Scientist: The target is the protein required for attachment to host cells, from Sphingomonadales: MILPHKTEICVADGRKLLLLVNEGDTKFPDLQVIREEEQELRPDRELSSDRPGRSFQSVGARRSSYEETDFKQLAEDRFAVEVTEILKKRALSGKTDRLVIIAPPATLGEMRKHYHKEVSGRIVGEIAKEATNLPPDAIAAMVAAA

The starting antibody Fv, with each chain numbered sequentially, is: VH: QVQLQESGPGLVKPSETLSLTCTVSGFTVSYYNWHWVRQAPGKGLEWLGVIGSGGFTSYNTPFTSRLTISVDTSKNQFSLKLSSVTAADTAVYYCARESSWSLSHWGQGTLVTVSS VL: EIVLTQSPDFQSVTPKEKVTITCRASQSVSTILHWYQQKPDQSPKLLIKHASTLESGIPSRFSGSGSGTDFTLTINSLEAEDAATYYCQQYYSLPLTFGQGTKLEIK

Co-folded model of the target and the binder:
Amino acid sequence: MILPHKTEICVADGRKLLLLVNEGDTKFPDLQVIREEEQELRPDRELSSDRPGRSFQSVGARRSSYEETDFKQLAEDRFAVEVTEILKKRALSGKTDRLVIIAPPATLGEMRKHYHKEVSGRIVGEIAKEATNLPPDAIAAMVAAA
Amino acid sequence: QVQLQESGPGLVKPSETLSLTCTVSGFTVSYYNWHWVRQAPGKGLEWLGVIGSGGFTSYNTPFTSRLTISVDTSKNQFSLKLSSVTAADTAVYYCARESSWSLSHWGQGTLVTVSS
Amino acid sequence: EIVLTQSPDFQSVTPKEKVTITCRASQSVSTILHWYQQKPDQSPKLLIKHASTLESGIPSRFSGSGSGTDFTLTINSLEAEDAATYYCQQYYSLPLTFGQGTKLEIK
């Protein structure tokens, strides 16, 4: 798909948002960062201590890795909602006209539950891939090839 | 607080493999992009490569045949192996965490000397 | 590969003066250009990300500007502790590259 001037690209995963805008044109893209957000997904110990000791009361000393997975998924789901709120604010203020979403299937699935109609009406494509590890020119190439 | 600490032998013989490990605390290694950068004595910074979430890797062109970067999620570590070293590989080696295409957190660095 | 060329390579500076360091990219890096400070025997420290955003905890006398191929790091009123080597870095494209460095010394 093409990246006209001012097309926005939302690159997200369960912890990170990179919101880009093309200040160039379709032939010569020039991706600039509008917004970045990053959620700290703290390792094991701090997430486990946020849970009450009810795990020990109900199931004894069950595997703490299961409790960490539950906290991680909740944090990622909340972050996906936060991403959709950022997109909503931009759409309602008239700043976003054309939007591409790039996110892994799990993140994309959660975001889809929460899109405001003004956001979904501006989405011209969704790419179900992890792209927060790529430099900007590779992100532009991924969109172009889709 | 995120902390990165490089470890490994400070002396490596020519033709052997340089092996370093970066131990990460405060952040889960699988959620971020991790870089290796080196600096020869009195010289500038040289990027070696990156390992990203999902196992994506990219190596600087001079190193593509000799360099391997890997992650051990069970130990919350990532590692560097540079084979067939020469005196030109003598440097301080840094590990670093990426944030939005910048290197926001750096280890203290470890000097590796390649000498007979 | 995108080559970053810094100017000057070296500069002797007097405290309280304004210092300007430039970084020129061989092709556009948009705003994906970052500045680092490295003091002797220390790790590099991120000063400025995305051309102009000051990293948390960095004194406000540091500022950055530019987009595309031409970038500037400014120290408005130099302090003795600012004696260091400064590097620019891009990651708009692989491979990630650094400038050759600019060393500032106190007169």
């Amino acid at each position: 798909m093409i990246l006209p001037h001012k097309t926005e690209i939302c690159v997200a995963d369960g912890r990170k948002l990179l919101l880009l805008v093309n200040e160039g044109d379709t032939k010569f893209p020039d991706l600039q960062v509008i917004r970045e957000e990053e959620q700290e997904l703290r390792p094991d110990r701090e997430l486990s201590s946020d849970r009450p000791g009810r795990s020990f009361q109900s199931v004894g000393a069950r595997r703490s890795s299961y409790e960490e997975t539950d906290f991680k998924q909740l944090a990622e789901d909340r972050f996906a909602v936060e991403v959709t709120e950022i997109l909503k604010k931009r759409a309602l203020s008239g700043k976003t006209d054309r939007l591409v979403i790039i996110a892994p299937p799990a993140t994309l699935g959660e975001m889809r539950k929460h899109y405001h109609k003004e956001v979904s009406g501006r989405i011209v494509g969704e790419i179900a891939k992890e792209a927060t590890n790529l430099p900007p020119d590779a992100i532009a190439a991924m969109v172009a090839a889709a | 607080q995120v902390q990165l600490q490089e470890s490994g032998p400070g002396l490596v013989k020519p033709s052997e493999t340089l092996s370093l490990t970066c131990t990460v605390s405060g952040f889960t290694v699988s959620y971020y992009n991790w870089h290796w950068v080196r600096q020869a004595p009195g010289k500038g910074l040289e990027w070696l490569g990156v390992i990203g979430s999902g196992g994506f890797t990219s190596y600087n062109t001079p190193f593509t045949s000799r360099l391997t970067i890997s992650v051990d999620t069970s130990k919350n570590q990532f590692s560097l192996k540079l084979s067939s070293v020469t005196a030109a590989d003598t440097a301080v080696y840094y590990c670093a965490r990426e944030s939005s295409w910048s290197l926001s957190h750096w280890g203290q660095g470890t000097l590796v000397t390649v000498s007979s | 590969e995108i080559v970053l060329t810094q100017s000057p390579d070296f500069q002797s500076v007097t405290p309280k003066e304004k210092v300007t360091i430039t970084c020129r990219a061989s092709q556009s890096v948009s705003t994906i250009l970052h500045w680092y400070q490295q003091k002797p025997d220390q790790s590099p420290k991120l000063l400025i990300k995305h051309a102009s955003t000051l990293e948390s905890g960095i004194p406000s006398r540091f500022s950055g500007s530019g987009s595309g191929t031409d970038f500037t790091l400014t120290i408005n009123s130099l302090e003795a502790e600012d004696a260091a080597t400064y590097y620019c870095q891009q990651y708009y494209s692989l491979p990630l590259t650094f400038g050759q460095g600019t060393k500032l010394e106190i007169k």

Colleague: Every structure and binding outcome here comes from prediction rather than measurement.

Scientist: Suppose heavy Y31G is introduced. What happens to binding?

Colleague: It is predicted to improve, making this the running best. The CDR-H1 tyrosine rests against target L41 and K72 and hydrogen-bonds to K72. Glycine gives that up but keeps the backbone hydrogen bond to target R15. Lost contacts don't explain a gain, though a smaller, more flexible residue may let the loop settle better.

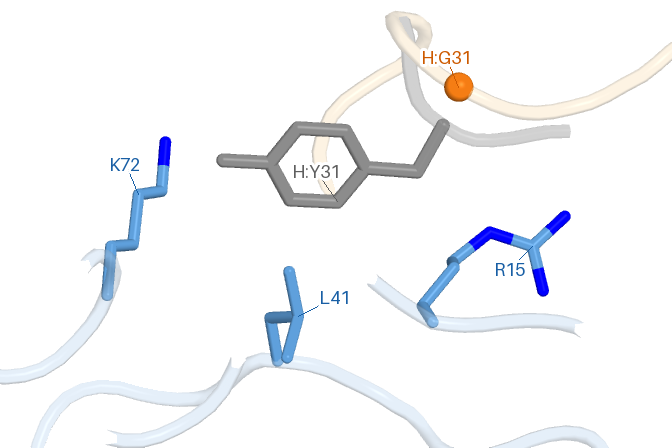
Heavy Y31G is shown with the old side chain in gray, the new residue in orange, and target R15, L41 and K72 in blue. Dashes in these pictures mark polar contacts in a single prediction; the discussion ignores those that don't recur across predictions.

Scientist: What is the verdict on light Y92R?

Colleague: Detrimental, by prediction, so the running best stands. Both residues at this CDR-L3 position lie against target P136 and D137 and bond backbone to backbone with D137. Arginine adds a salt bridge to D137 and trades a hydrogen bond to the target backbone at L31 for one at P29. However, light K49 loses its salt bridge with target E36, and light S93 its hydrogen bond to target D137, which may outweigh the new charge pair.

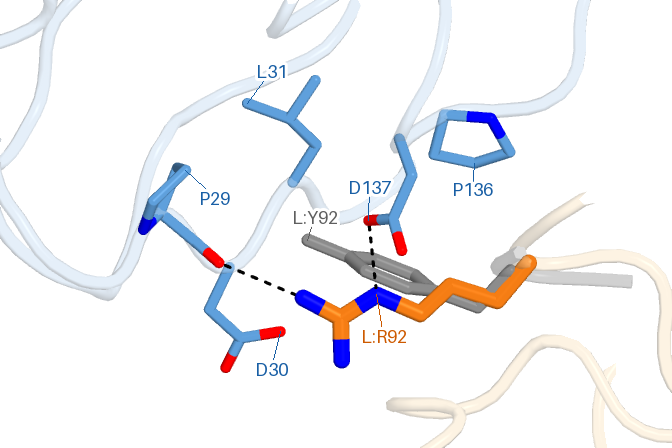
Light Y92R is shown with target P29, L31, P136 and D137.

Scientist: Weaker or stronger: the binder with heavy E98Q + light L94F?

Colleague: Stronger in the model, and both replacements carry forward. In CDR-H3, heavy E98 has no lasting target contact, and glutamine only grazes target T132. Light F94 sits against target P135, as the leucine does. Heavy W101 gains contact with target I139, while heavy N33 and S53 gain hydrogen bonds to target N133, although heavy N33 loses its earlier contacts there. Removing a negative charge near an acidic surface could help, as could laying a ring against proline, but this step can't separate them.

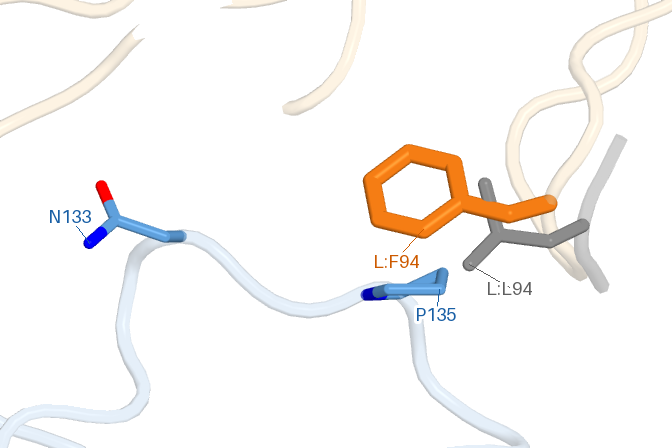
Light L94F is shown with target N133 and P135.

Scientist: Suppose light Y92R goes into this running best. What happens?

Colleague: Predicted binding weakens sharply, so the tyrosine stays. Arginine again forms a salt bridge with target D137, but now loses the packing against P136. Heavy N33 and S53 also lose hydrogen bonds to target N133. New bonds from light S30 to target Q32 and from light Y91 to the backbone of target N133 apparently don't compensate.

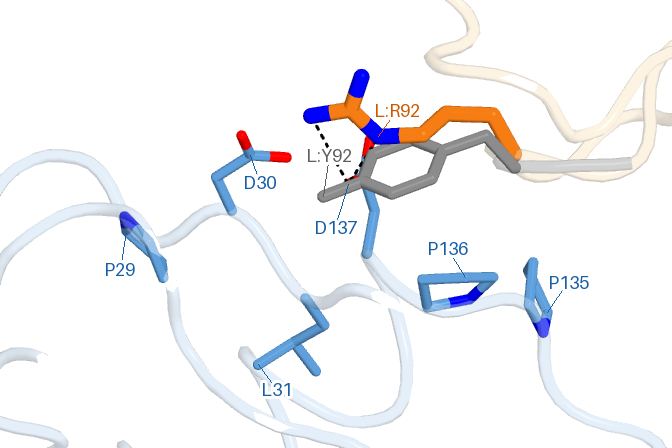
Light Y92R is shown with target D30, P135, P136 and D137.

Scientist: And the verdict on light Y92L + F94K?

Colleague: Strongly detrimental in the prediction, and neither is kept. The two aromatic residues cover target P135, P136 and D137, whereas leucine and lysine hold no stable contact. The binder shifts, and heavy-chain hydrogen bonds to target R15 and N133 disappear. The prolines probably favor broad rings, though the blame can't be divided between the replacements.

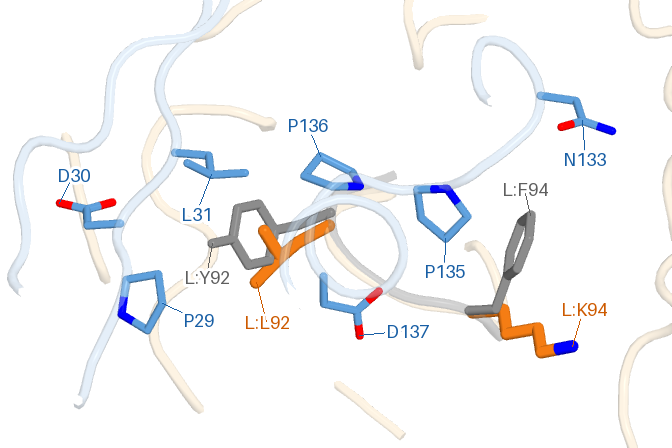
Light Y92L + F94K is shown with target N133, P135, P136 and D137.

Scientist: Is the binder weaker or stronger with heavy F56R?

Colleague: Much weaker, as computed, so the running best is unchanged. The CDR-H2 phenylalanine lies against target N133 and L134. With arginine, the binder can't be placed reliably, so its contacts are unknown. A flexible, charged side chain is plausibly a poor substitute for that flat, nonpolar face.

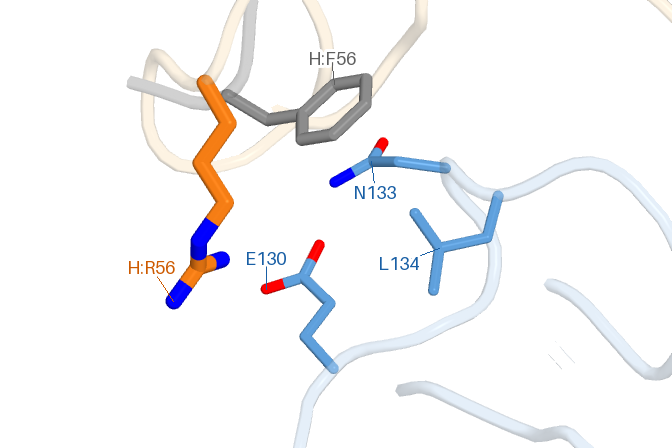
Heavy F56R is overlaid on the earlier design's pose, with target E130, N133 and L134.

Scientist: What happens if light S30E is introduced?

Colleague: Binding is expected to fall steeply, and serine stays. This small CDR-L1 residue hydrogen-bonds to the backbone of target L31, while the variant has no trustworthy placement. Glutamate is longer, lacks serine's hydroxyl donor and might be repelled by nearby target D30.

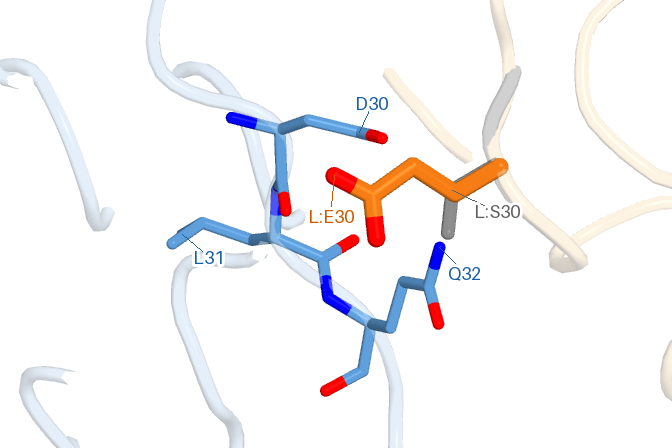
Light S30E is overlaid on the earlier design's pose, with target D30, L31 and Q32.

Scientist: Your verdict on light Y92R + F94Y?

Colleague: Detrimental to modelled binding, so both are dropped. Light Y94 keeps the contact with target P135. Arginine forms salt bridges with target D30 and D137 but leaves P136. Around target N133, heavy S53 and F56 lose contacts while heavy N33 and Q98 gain some. The setback is smaller than with light Y92R alone on this running best, so light Y94 may soften it. Still, even two salt bridges don't seem to replace the ring of light Y92.

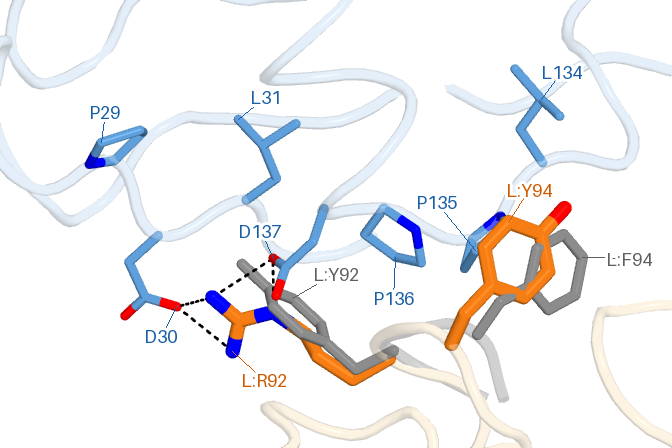
Light Y92R + F94Y is shown with target D30, P135, P136 and D137.

Scientist: Weaker or stronger with heavy S99R?

Colleague: Stronger, by prediction, and it joins the running best. The CDR-H3 serine hydrogen-bonds to target E38. Arginine lies along that glutamate and forms a salt bridge with target E36, so its length and charge appear to suit this acidic strand. CDR-H1 adjusts too: heavy S30 takes over the backbone bond to target R15, heavy G31 and Y32 engage target K16, and heavy F27 leaves target E40.

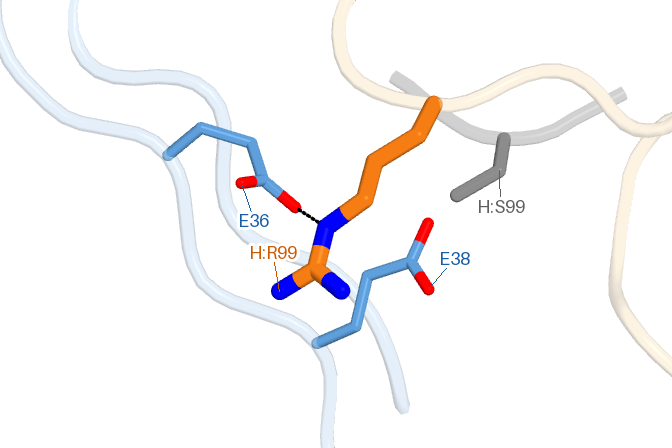
Heavy S99R is shown with target E36 and E38.

Scientist: Suppose the binder takes heavy R97P + light Y91D. What follows?

Colleague: A large predicted loss of binding, so neither carries forward. Heavy R97 forms a salt bridge with target E38, and light Y91 rests on target P135. The variant yields no dependable pose. Proline removes the charge and constrains CDR-H3, while aspartate puts a charge where a ring meets proline. Either could be responsible.

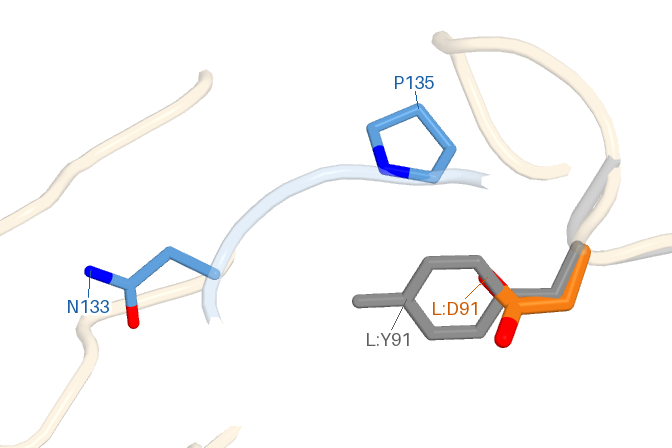
Light Y91D is overlaid on the earlier design's pose, with target N133 and P135.

Scientist: What is the verdict on light T31Y + S93K?

Colleague: About neutral in the model, so the running best stands. Light T31 sits against target Q32, which the larger tyrosine only brushes. Light K93 touches target D137 but loses serine's hydrogen bond and makes no salt bridge. The binder shifts, and CDR-H1 exchanges contacts with target K16 for bonds to target E40 and L41, perhaps evening things out.

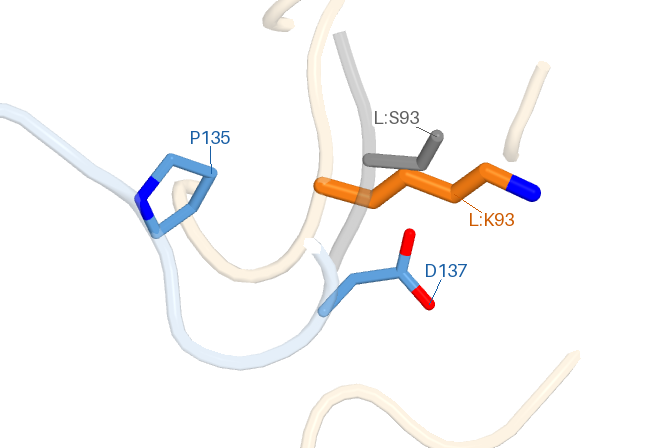
Light S93K is shown with target P135 and D137.

Scientist: Weaker or stronger: the binder with light S93H?

Colleague: Neither, as computed, and serine is retained. Histidine keeps the hydrogen bond to target D137 and adds packing there. The position seems to have room for a larger polar residue without rewarding it.

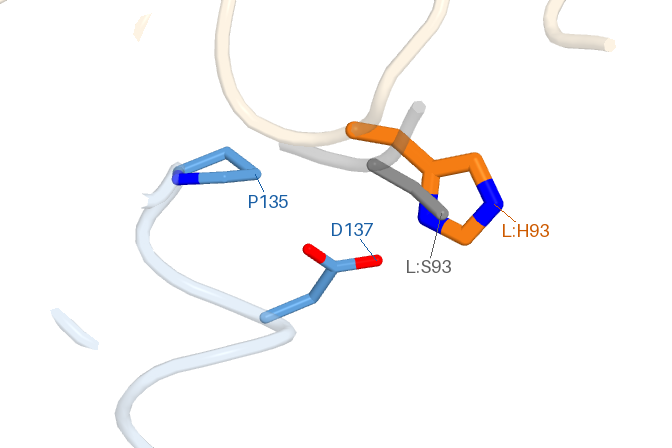
Light S93H is shown with target P135 and D137.

Scientist: Suppose light H50N is introduced. How does binding respond?

Colleague: Little change is expected, so it isn't adopted. Both CDR-L2 residues touch target V33, and asparagine adds a hydrogen bond to target E36. That glutamate already pairs with heavy R99, so another partner may add little.

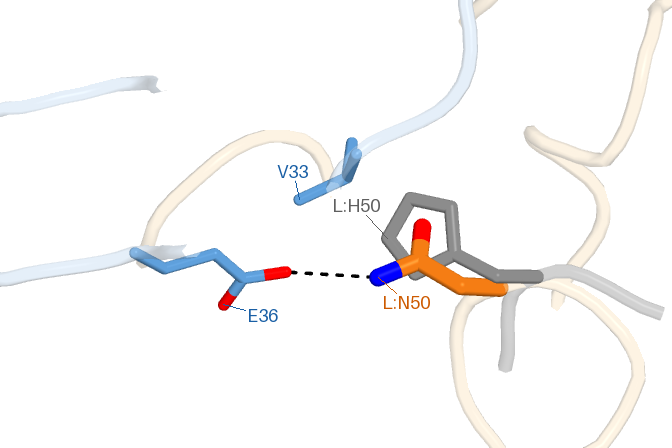
Light H50N is shown with target V33 and E36.

Scientist: And the verdict on heavy Y32Q?

Colleague: Roughly neutral by prediction, leaving the running best in place. The CDR-H1 tyrosine contacts target R15, K16 and E38 and hydrogen-bonds to the backbone of target Q39. Glutamine only skims target R15, and heavy G31 loses its bond to target K16. The contacts don't explain why this costs so little.

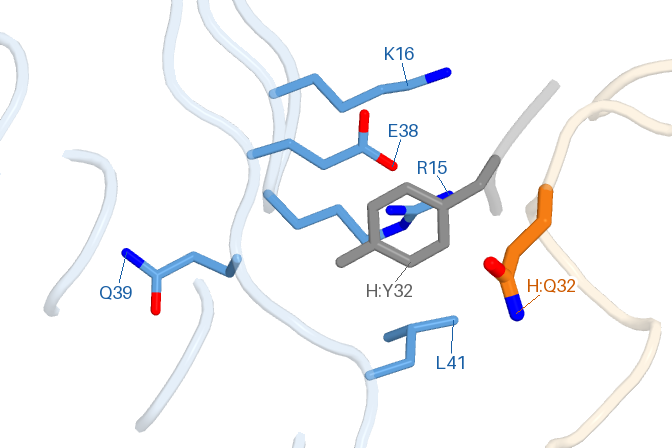
Heavy Y32Q is shown with target R15, K16, E38 and Q39.

Scientist: Which design is best overall?

Colleague: The one with heavy Y31G + E98Q + S99R and light L94F, predicted to bind far better than the start, with a confidently modelled interface: VH: QVQLQESGPGLVKPSETLSLTCTVSGFTVSGYNWHWVRQAPGKGLEWLGVIGSGGFTSYNTPFTSRLTISVDTSKNQFSLKLSSVTAADTAVYYCARQRSWSLSHWGQGTLVTVSS VL: EIVLTQSPDFQSVTPKEKVTITCRASQSVSTILHWYQQKPDQSPKLLIKHASTLESGIPSRFSGSGSGTDFTLTINSLEAEDAATYYCQQYYSFPLTFGQGTKLEIK

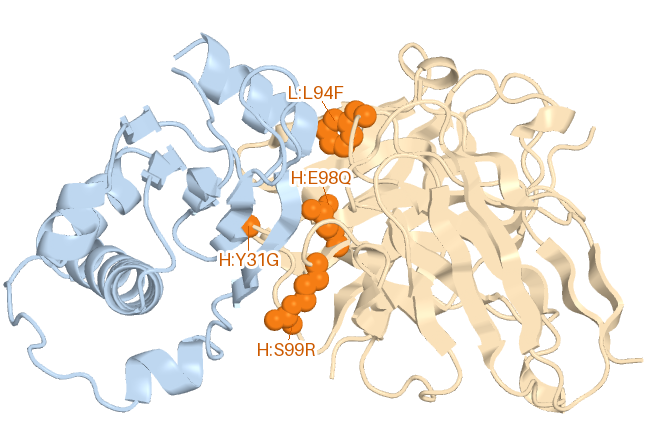
The whole final complex is shown with the target in pale blue, the binder in pale orange and the side chains that differ from the start as orange spheres.

Scientist: So what does this target want from a binder?

Colleague: The predictions favor aromatic side chains along target N133 to D137: heavy F56 and light Y91, Y92 and F94. Heavy W101, never varied here, spans that stretch and the hydrophobic target residues L18, L20, V33 and I139. Small polar residues supply hydrogen bonds, heavy N33 and S53 to target N133 and light S30 to target D30 and L31. Heavy R97 and R99 pair with acidic target E38 and E36. Glycine is preferred over tyrosine at heavy 31, while heavy Q98 and light F94 are supported only as a pair.

The predictions disfavor trading light Y92 or heavy F56 for arginine, putting glutamate at light 30, and the paired replacements light Y92L + F94K and heavy R97P + light Y91D. Light 31, 50 and 93 and heavy 32 tolerate the replacements tried. A new salt bridge appears to pay on the acidic strand, but not at the cost of a ring beside the target's prolines.